# Tuning an antibody against a YodC family protein, swap by swap

The target was a YodC family protein from Pseudomonadota: MSKSSTVRKALFKIGDSVYLKSGGPEMSVYEIHEYGGSFTGTYTCQWFAGKKLEKGHFAEESLTDTNPKP

The starting binder was an antibody Fv: VH: EVQLVESGGGLVKPGGSLRLSCAASGFDFGFDSMHWVRQTPEKRLEWVATIDGKGDKTYFPDSVKGRFTISRDNAKNSLYLQMNSLRAEDTAVYYCARALRLVGESSYEFMPVWGQGTTVTVSS VL: DIVMTQTPLSLSVTPGQPASISCKSSQRFLGEEESRAVNWYLQKPGQSPQLLIYYVSTRLSGVPDRFSGSGSGTDFTLKISRVEAEDVGVYYCMQTLQYPPTFGGGTKVEIK

A model of the two together, with the target as the first chain:
Amino acid sequence: MSKSSTVRKALFKIGDSVYLKSGGPEMSVYEIHEYGGSFTGTYTCQWFAGKKLEKGHFAEESLTDTNPKP
Amino acid sequence: EVQLVESGGGLVKPGGSLRLSCAASGFDFGFDSMHWVRQTPEKRLEWVATIDGKGDKTYFPDSVKGRFTISRDNAKNSLYLQMNSLRAEDTAVYYCARALRLVGESSYEFMPVWGQGTTVTVSS
Amino acid sequence: DIVMTQTPLSLSVTPGQPASISCKSSQRFLGEEESRAVNWYLQKPGQSPQLLIYYVSTRLSGVPDRFSGSGSGTDFTLKISRVEAEDVGVYYCMQTLQYPPTFGGGTKVEIK
């Protein structure tokens, strides 16, 4: 039995490898954004640019778990 | 669970000072920009301060510039608002809020997480 | 500063009926600004503001699909297709194009 159509669960877990659908480096999911215990639709991901650790915020719709440019 | 909890509100006379605190938990506090937003008795919302994740850049509207200072202690997951030279018009509920900006954007922040607020009353 | 003017100041709506809230900016938004620069918040009675919609039309996860946002130029709209009792509260638009970010004056939605 489903509740209101607007409540969704995150597709990715902390530690998952993800990519921007447009390409770019492999990233690791660092935080799943929640409010009131519910997923809000965005993530913090991190990646290395050389030896520098970078972080950024991403909409779920922009991410995939399969390298789009292998 | 992501939480923001404000404290330090109270009753203060005009010309007085007050320091508000915001305790953060459940996310990497030191990465994100933080806002203070206040709600007047008339229920208007007003942005009052922003600080970046490192604490290097701060921003204020003209109505509080020179009187308010925003700071953070990332080791303690805490955000602060020092309010000096308080006026009756500063009476409000003060919220802290987590600010997000998606990668690739130069602006267009949104605030998906707010605290419960702390009340400041400036009255003779 | 960009002034955001909300109308109406209040709505009294029969349950199940639609509601529409207008937010007009004092500055014309152009290009990507028209799809990015406005957010919508709801403050339910006794609660903090909560984000409903960012980037003009993007619903936060968990926000019912009866809420929709749209707009261009100076005119931005939040629509509720079928108002429910849980939708009661004050709705605020907010522009995020430039400092200072500014809110509309609010629209109180009530059930009659």
């Amino acid at each position: 039995m489903s509740k209101s159509s607007t409540v969704r669960k995150a597709l990715f877990k902390i530690g998952d490898s993800v990519y921007l659908k447009s390409g770019g480096p492999e990233m690791s999911v660092y935080e799943i954004h929640e409010y009131g215990g519910s997923f809000t639709g965005t993530y913090t991901c991190q990646w290395f640019a050389g030896k520098k650790l970078e972080k950024g915020h991403f909409a779920e719709e922009s991410l995939t778990d399969t390298n789009p440019k292998p | 669970e992501v939480q923001l909890v404000e404290s330090g509100g109270g009753l203060v006379k005009p010309g007085g000072s007050l320091r508000l605190s915001c305790a953060a938990s459940g996310f990497d506090f030191g990465f994100d920009s933080m806002h203070w937003v206040r709600q007047t008795p008339e229920k208007r919302l007003e942005w009052v301060a922003t600080i970046d994740g490192k604490g290097d850049k701060t921003y204020f509207p003209d109505s509080v510039k020179g009187r308010f200072t925003i700071s953070r202690d990332n080791a303690k997951n805490s955000l602060y608002l020092q309010m000096n030279s308080l006026r009756a018009e500063d009476t409000a509920v003060y919220y802290c809020a987590r600010a997000l900006r998606l990668v690739g954007e130069s602006s267009y922040e949104f605030m998906p997480v707010w605290g419960q607020g702390t009340t400041v009353t400036v009255s003779s | 500063d960009i002034v955001m003017t909300q109308t109406p100041l209040s709505l009294s709506v029969t349950p199940g009926q639609p509601a529409s809230i207008s937010c007009k900016s004092s500055q014309r938004f152009l290009g990507e600004e028209e799809s990015r620069a406005v957010n919508w918040y709801l403050q339910k009675p006794g609660q903090s503001p909560q984000l409903l919609i960012y980037y003009v039309s993007t619903r936060l996860s968990g926000v019912p699909d009866r809420f929709s946002g749209s707009g261009s130029g100076t005119d931005f709209t939040l629509k509720i297709s079928r108002v429910e009792a849980e939708d009661v509260g004050v709705y605020y638009c907010m522009q995020t194009l430039q400092y200072p970010p500014t809110f509309g004056g609010g629209t109180k939605v009530e059930i009659k």

The site in question centered on target strands carrying Glu31, Thr42 and the stretch from Lys55 to Ala59, along with the loop from His33 to Thr40. It offered a mix of charges, aromatic rings and small polar groups.

Binder residues are marked VH or VL and numbered sequentially along each chain. All structures and binding effects here were computed, not observed in an experiment. Each mutant was compared with the baseline, the best design up to that point.

## VH Pro112→Val

The starting antibody had no reliable placement on the target, so the contacts of this CDR-H3 proline were unknown. The valine mutant was predicted to bind more weakly than the baseline. It could not be placed either, leaving no contacts to explain the drop.

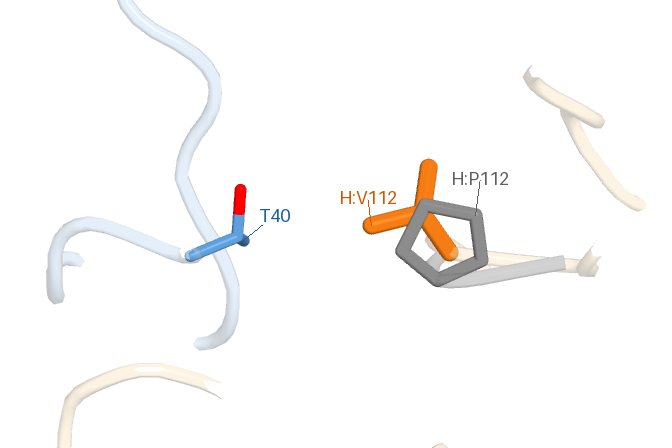
VH Pro112→Val beside target Thr40, with the old side chain gray, the new one orange and the target blue. In every panel, a dashed line is a polar contact in that particular model; the discussion ignores those that don't recur across predictions.

## VH Phe27→Arg

This swap put a positive charge in place of a CDR-H1 ring with no known partners. With arginine present, modelled binding appeared unaffected. The docking remained uncertain, and phenylalanine stayed.

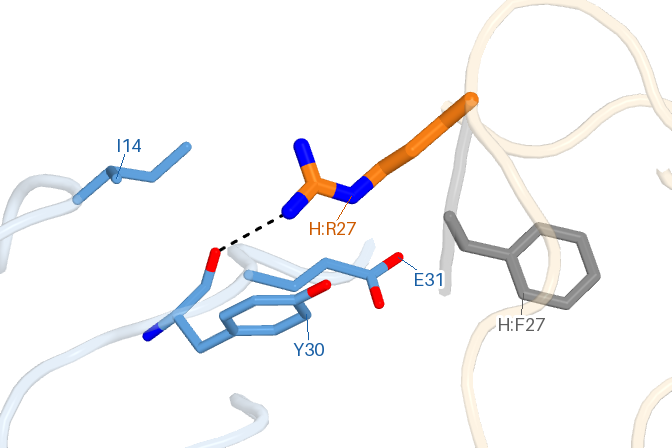
VH Phe27→Arg with target Ile14, Tyr30 and Glu31.

## VH Pro112→Ala/Val113→Ala

Two CDR-H3 neighbors, their contacts unknown, were trimmed to alanine. Incorporating the pair was expected to reduce affinity. No dependable complex emerged, and neither swap could be singled out.

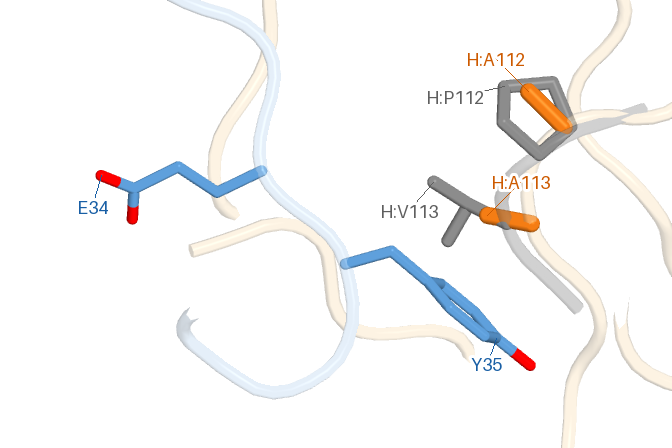
VH Pro112→Ala/Val113→Ala with target Glu34 and Tyr35.

## VH Asp28→Tyr

A CDR-H1 acid, also without assigned partners, became a large aromatic. The prediction was weaker binding than the baseline. With the complex still unresolved, the cause was unclear.

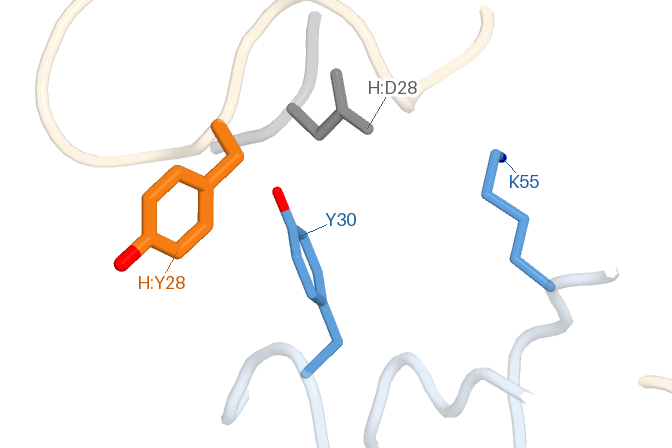
VH Asp28→Tyr with target Tyr30 and Lys55.

## VH Phe110→Tyr/Pro112→Arg

These swaps added a hydroxyl and a positive charge to CDR-H3, at positions whose contacts were undefined. In their presence, computed binding appeared diminished, again without a trustworthy placement. Each mutant so far that lacked VH Pro112 had slipped, hinting that its rigid ring helped shape the loop.

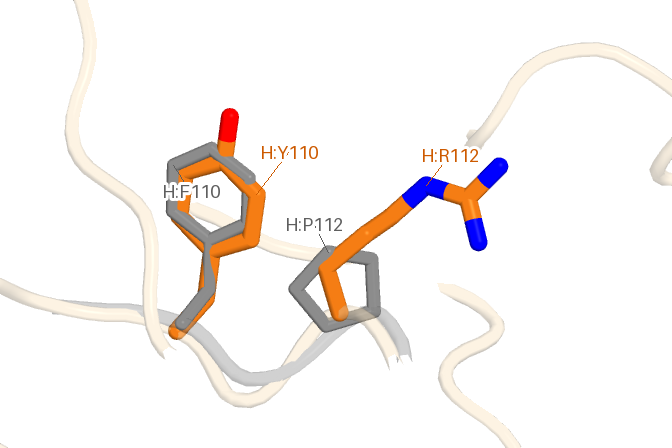
VH Phe110→Tyr/Pro112→Arg, with the old binder laid onto the new pose.

## VL Ser61→Gly

A CDR-L2 serine with no established contacts lost its side chain. The swap was predicted to boost affinity greatly, and this mutant became the baseline.

The antibody now took up a defined position, with a hydrogen bond joining the backbones of VL Gly61 and target Thr40. Glycine allows backbone angles that other residues find costly, which may have let the loop settle against the target with less strain.

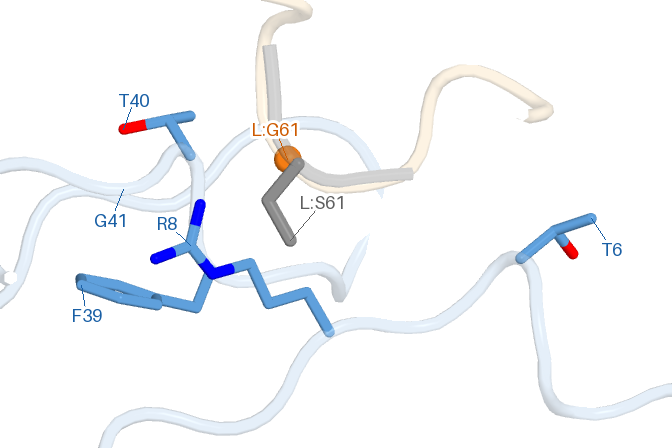
VL Ser61→Gly with target Thr6, Arg8, Phe39, Thr40 and Gly41.

## VH Arg98→Gln

In CDR-H3, VH Arg98 formed a salt bridge with target Glu31. The glutamine mutant was expected to bind less well than the baseline.

Glutamine found no lasting partner. Elsewhere, the VH Asp28 backbone gained a hydrogen bond to target Glu31, and VH Val113 met target Tyr35. These apparently could not make up for the lost charge pair.

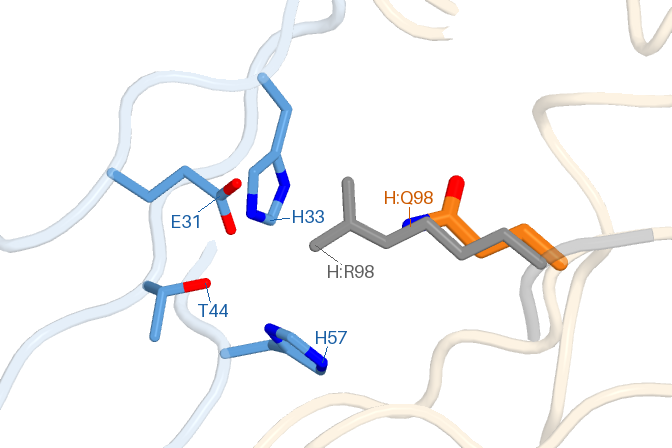
VH Arg98→Gln with target Glu31, His33, Thr44 and His57.

## VH Gly26→Asn

This CDR-H1 glycine only grazed target Glu31. With asparagine there, predicted binding looked much the same, and the baseline stood.

Asparagine's contact was equally faint. VH Glu1 gained packing against target Tyr35 and a hydrogen bond to the target Gly37 backbone, with no evident net benefit.

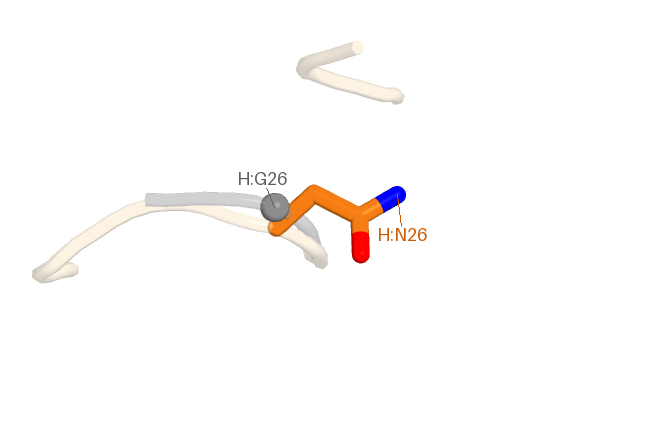
A close view of VH Gly26→Asn.

## VH Gly26→Pro/Gly30→Ser

Of these CDR-H1 glycines, the first brushed target Glu31 and the second had no regular partner. Replacing both raised the computed affinity, and the pair was carried forward.

Neither new residue held on to the target, so contacts did not explain the gain. Losing glycines may have stiffened the loop in a useful shape, though neither swap was tested alone.

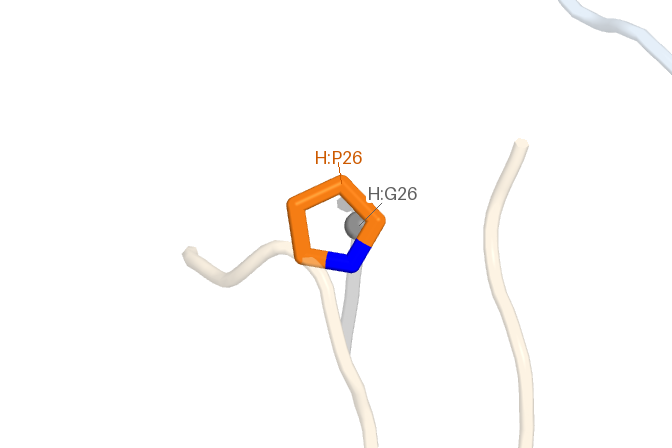
A close view of VH Gly26→Pro.

## VH Val103→Ile/VL Gly61→Leu

VH Val103 in CDR-H3 rested against target Gly56 and Phe58 and shared a backbone hydrogen bond with target His57. VL Gly61 made its backbone bond to target Thr40. The double mutant was predicted to bind far more weakly than the baseline.

Both bonds survived, and leucine added packing against target Arg8 and Phe39 through Gly41. However, isoleucine kept target Phe58 while losing Gly56, and VH Leu102 came away from target Thr42. Extra bulk at either position may have disturbed the wider fit.

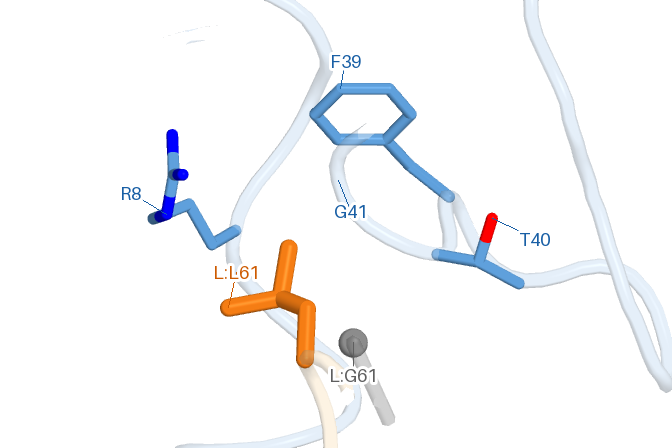
VL Gly61→Leu with target Arg8, Phe39, Thr40 and Gly41.

## VH Asp32→Gln

This CDR-H1 aspartate hydrogen-bonded to target His57 while sitting near another negative charge, target Glu31. With glutamine in its place, modelled binding appeared reduced.

Glutamine merely skimmed target Glu31, Thr44 and His57. New hydrogen bonds linked VH Arg98 to target His33 and the VL Gly62 backbone to target Ser38. The aspartate's bond was probably worth more than these additions and the relief from repulsion.

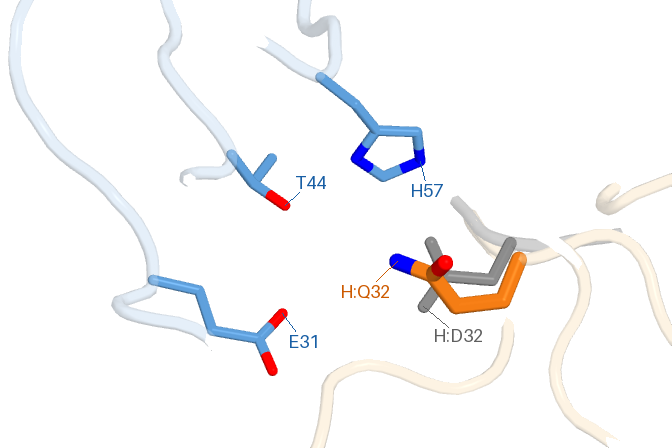
VH Asp32→Gln with target Glu31, Thr44 and His57.

## VH Arg101→Glu/VL Tyr54→Asn

VH Arg101 in CDR-H3 lightly touched target His57, as the framework residue VL Tyr54 did target Thr42. Incorporating both swaps was expected to cut affinity sharply.

The antibody could no longer be placed reliably. Reversing a charge, removing a ring, or both may have undermined support for the binding loops.

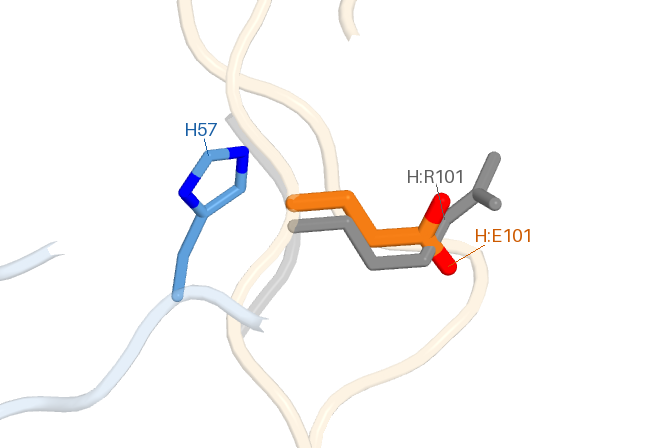
VH Arg101→Glu with target His57.

## VH Glu105→Leu

This CDR-H3 glutamate made no sustained contact with the target. The leucine mutant was predicted to bind more strongly and became the baseline.

Leucine just reached target Ala59 and Ser62, and VH Asp32 no longer sat close to the like charge of target Glu31. A small nonpolar contact and reduced repulsion could both have helped.

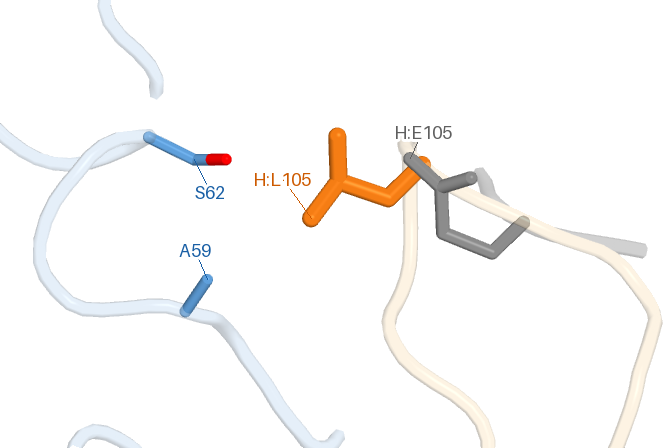
VH Glu105→Leu with target Ala59 and Ser62.

## VH Phe27→Arg/Glu109→Ser

VH Phe27 made glancing contact with target Glu31, while VH Glu109 in CDR-H3 had no consistent target partner. With both swapped, computed binding appeared weaker.

Arginine lay against target Glu31, and serine remained unengaged. Since the arginine swap had been neutral earlier, suspicion fell on losing VH Glu109, but the baseline had changed and the contacts offered no explanation.

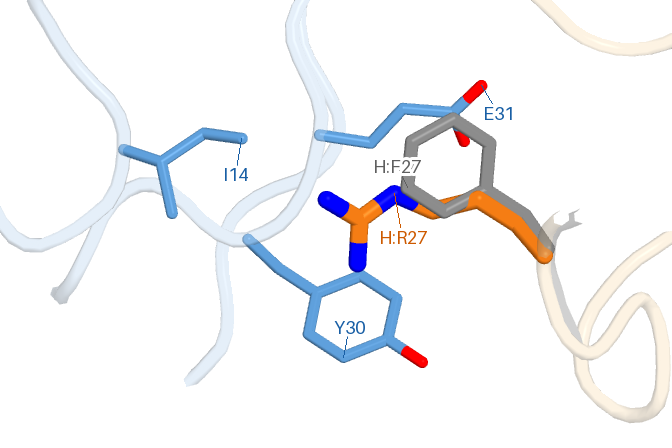
VH Phe27→Arg with target Ile14, Tyr30 and Glu31.

## VH Arg101→Asn

VH Arg101 still had only marginal contact with target His57. Introducing asparagine lowered the predicted affinity.

That light touch persisted, but VH Leu102 lost its packing with target Thr42 and Ala59, and VH Asp32 again approached target Glu31. The arginine seemed to matter indirectly, perhaps by positioning its neighbors.

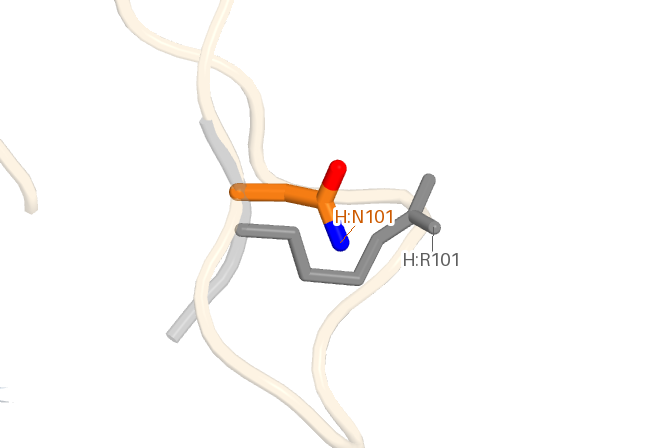
A close view of VH Arg101→Asn.

## VH Leu105→Thr/Pro112→Ile

VH Leu105 brushed target Ala59 and Ser62, and VH Pro112 grazed target Tyr35. This mutant was expected to bind much less well than the baseline.

Threonine kept no stable contact. Isoleucine settled against target Thr40, but VH Leu102 lost target Thr42. CDR-H3 may have changed shape, in keeping with the earlier proline replacements, although either swap could have contributed.

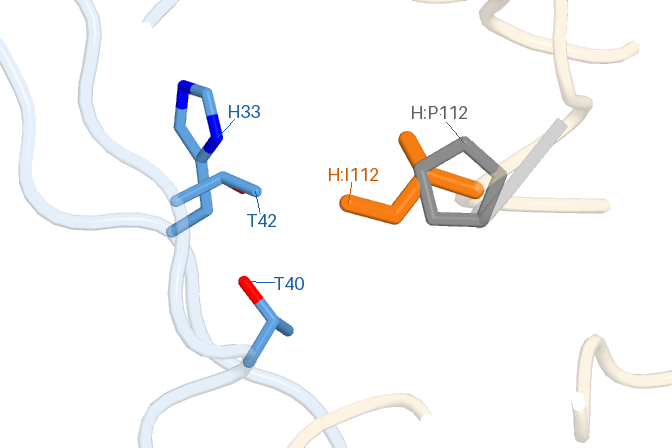
VH Pro112→Ile with target His33, Thr40 and Thr42.

## VH Phe27→Arg/Val103→Met

VH Phe27 skimmed target Glu31, while VH Val103 leaned on target Phe58 and bonded to the target His57 backbone. With both swaps present, modelled binding appeared essentially unchanged, so neither was kept.

Arginine pressed against target Glu31. Methionine preserved the valine's contacts and added target Trp47 and Gly56. The position seemingly had room for a flexible side chain, but the added packing brought no net gain.

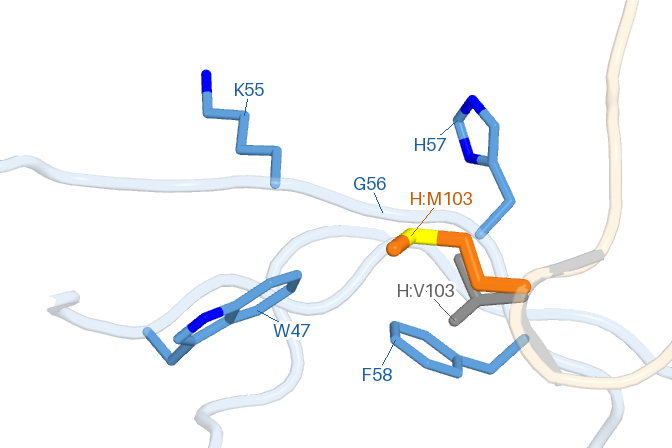
VH Val103→Met with target Trp47, Lys55, Gly56, His57 and Phe58.

## VH Arg98→Thr/VL Leu60→Phe

VH Arg98 supplied the salt bridge to target Glu31, and VL Leu60 in CDR-L2 sat against target Thr40. Together, the swaps were predicted to reduce affinity greatly.

Threonine had no lasting target contact. Phenylalanine reached target Tyr35 as well as Thr40, but the backbone bond from VL Gly61 to target Thr40 disappeared. Losing polar anchors on both chains plausibly explained the size of the drop.

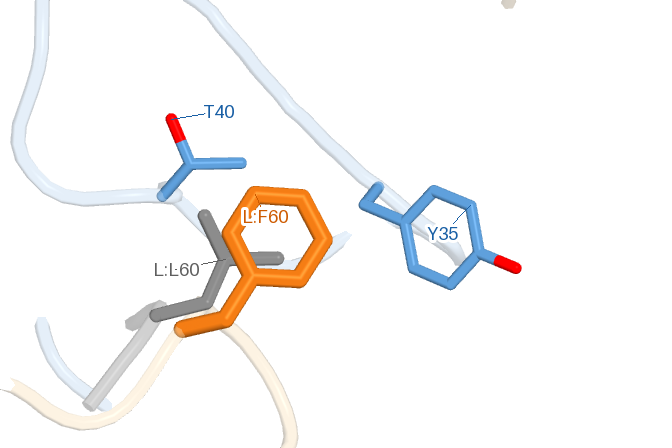
VL Leu60→Phe with target Tyr35 and Thr40.

## What this target wants from a binder

The best design combined VH Gly26→Pro/Gly30→Ser/Glu105→Leu with VL Ser61→Gly. It had a confidently modelled interface and was predicted to bind far better than the start.

Its sequence was: VH: EVQLVESGGGLVKPGGSLRLSCAASPFDFSFDSMHWVRQTPEKRLEWVATIDGKGDKTYFPDSVKGRFTISRDNAKNSLYLQMNSLRAEDTAVYYCARALRLVGLSSYEFMPVWGQGTTVTVSS VL: DIVMTQTPLSLSVTPGQPASISCKSSQRFLGEEESRAVNWYLQKPGQSPQLLIYYVSTRLGGVPDRFSGSGSGTDFTLKISRVEAEDVGVYYCMQTLQYPPTFGGGTKVEIK

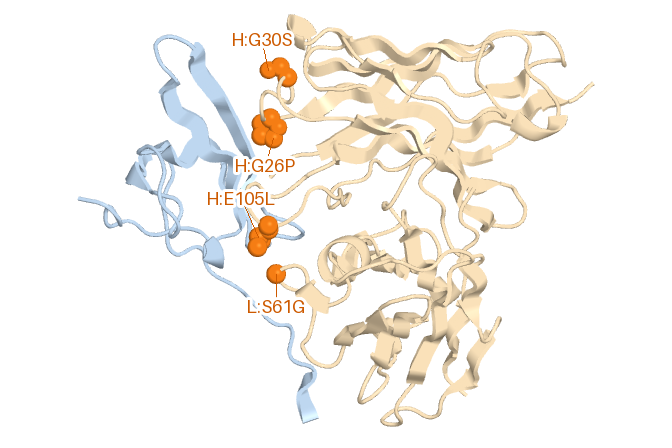
The final complex, with the target pale blue, the binder pale orange and side chains that differ from the start as orange spheres.

CDR-H3 carried the core of the interface. The predictions favored a positive arginine at VH 98, facing target Glu31, and a nonpolar residue at VH 103 that covered target Phe58 while pairing with the target His57 backbone. Between them, VH Leu100 lay against target His33 and His57, and VH Leu102 against target Thr42 and His57 through Ala59. Neither leucine was varied, nor were VH Glu1 and Phe31, which met the target's Glu34 to Gly37 stretch and Lys55, respectively.

Around that core, the predictions favored aspartate at VH 32 to hydrogen-bond with target His57, leucine at VH 105, and the proline and serine pair in CDR-H1. The largest gain came from glycine at VL 61, whose backbone bonded to target Thr40 alongside the packing of VL Leu60.

The predictions argued against removing the salt bridge or replacing VH Arg101 or Pro112, however slight those two residues' contacts looked. Added bulk at VL 60 or 61 also looked risky, though it was tried only alongside other swaps. Extra contacts did not pay when they came at the cost of existing anchors.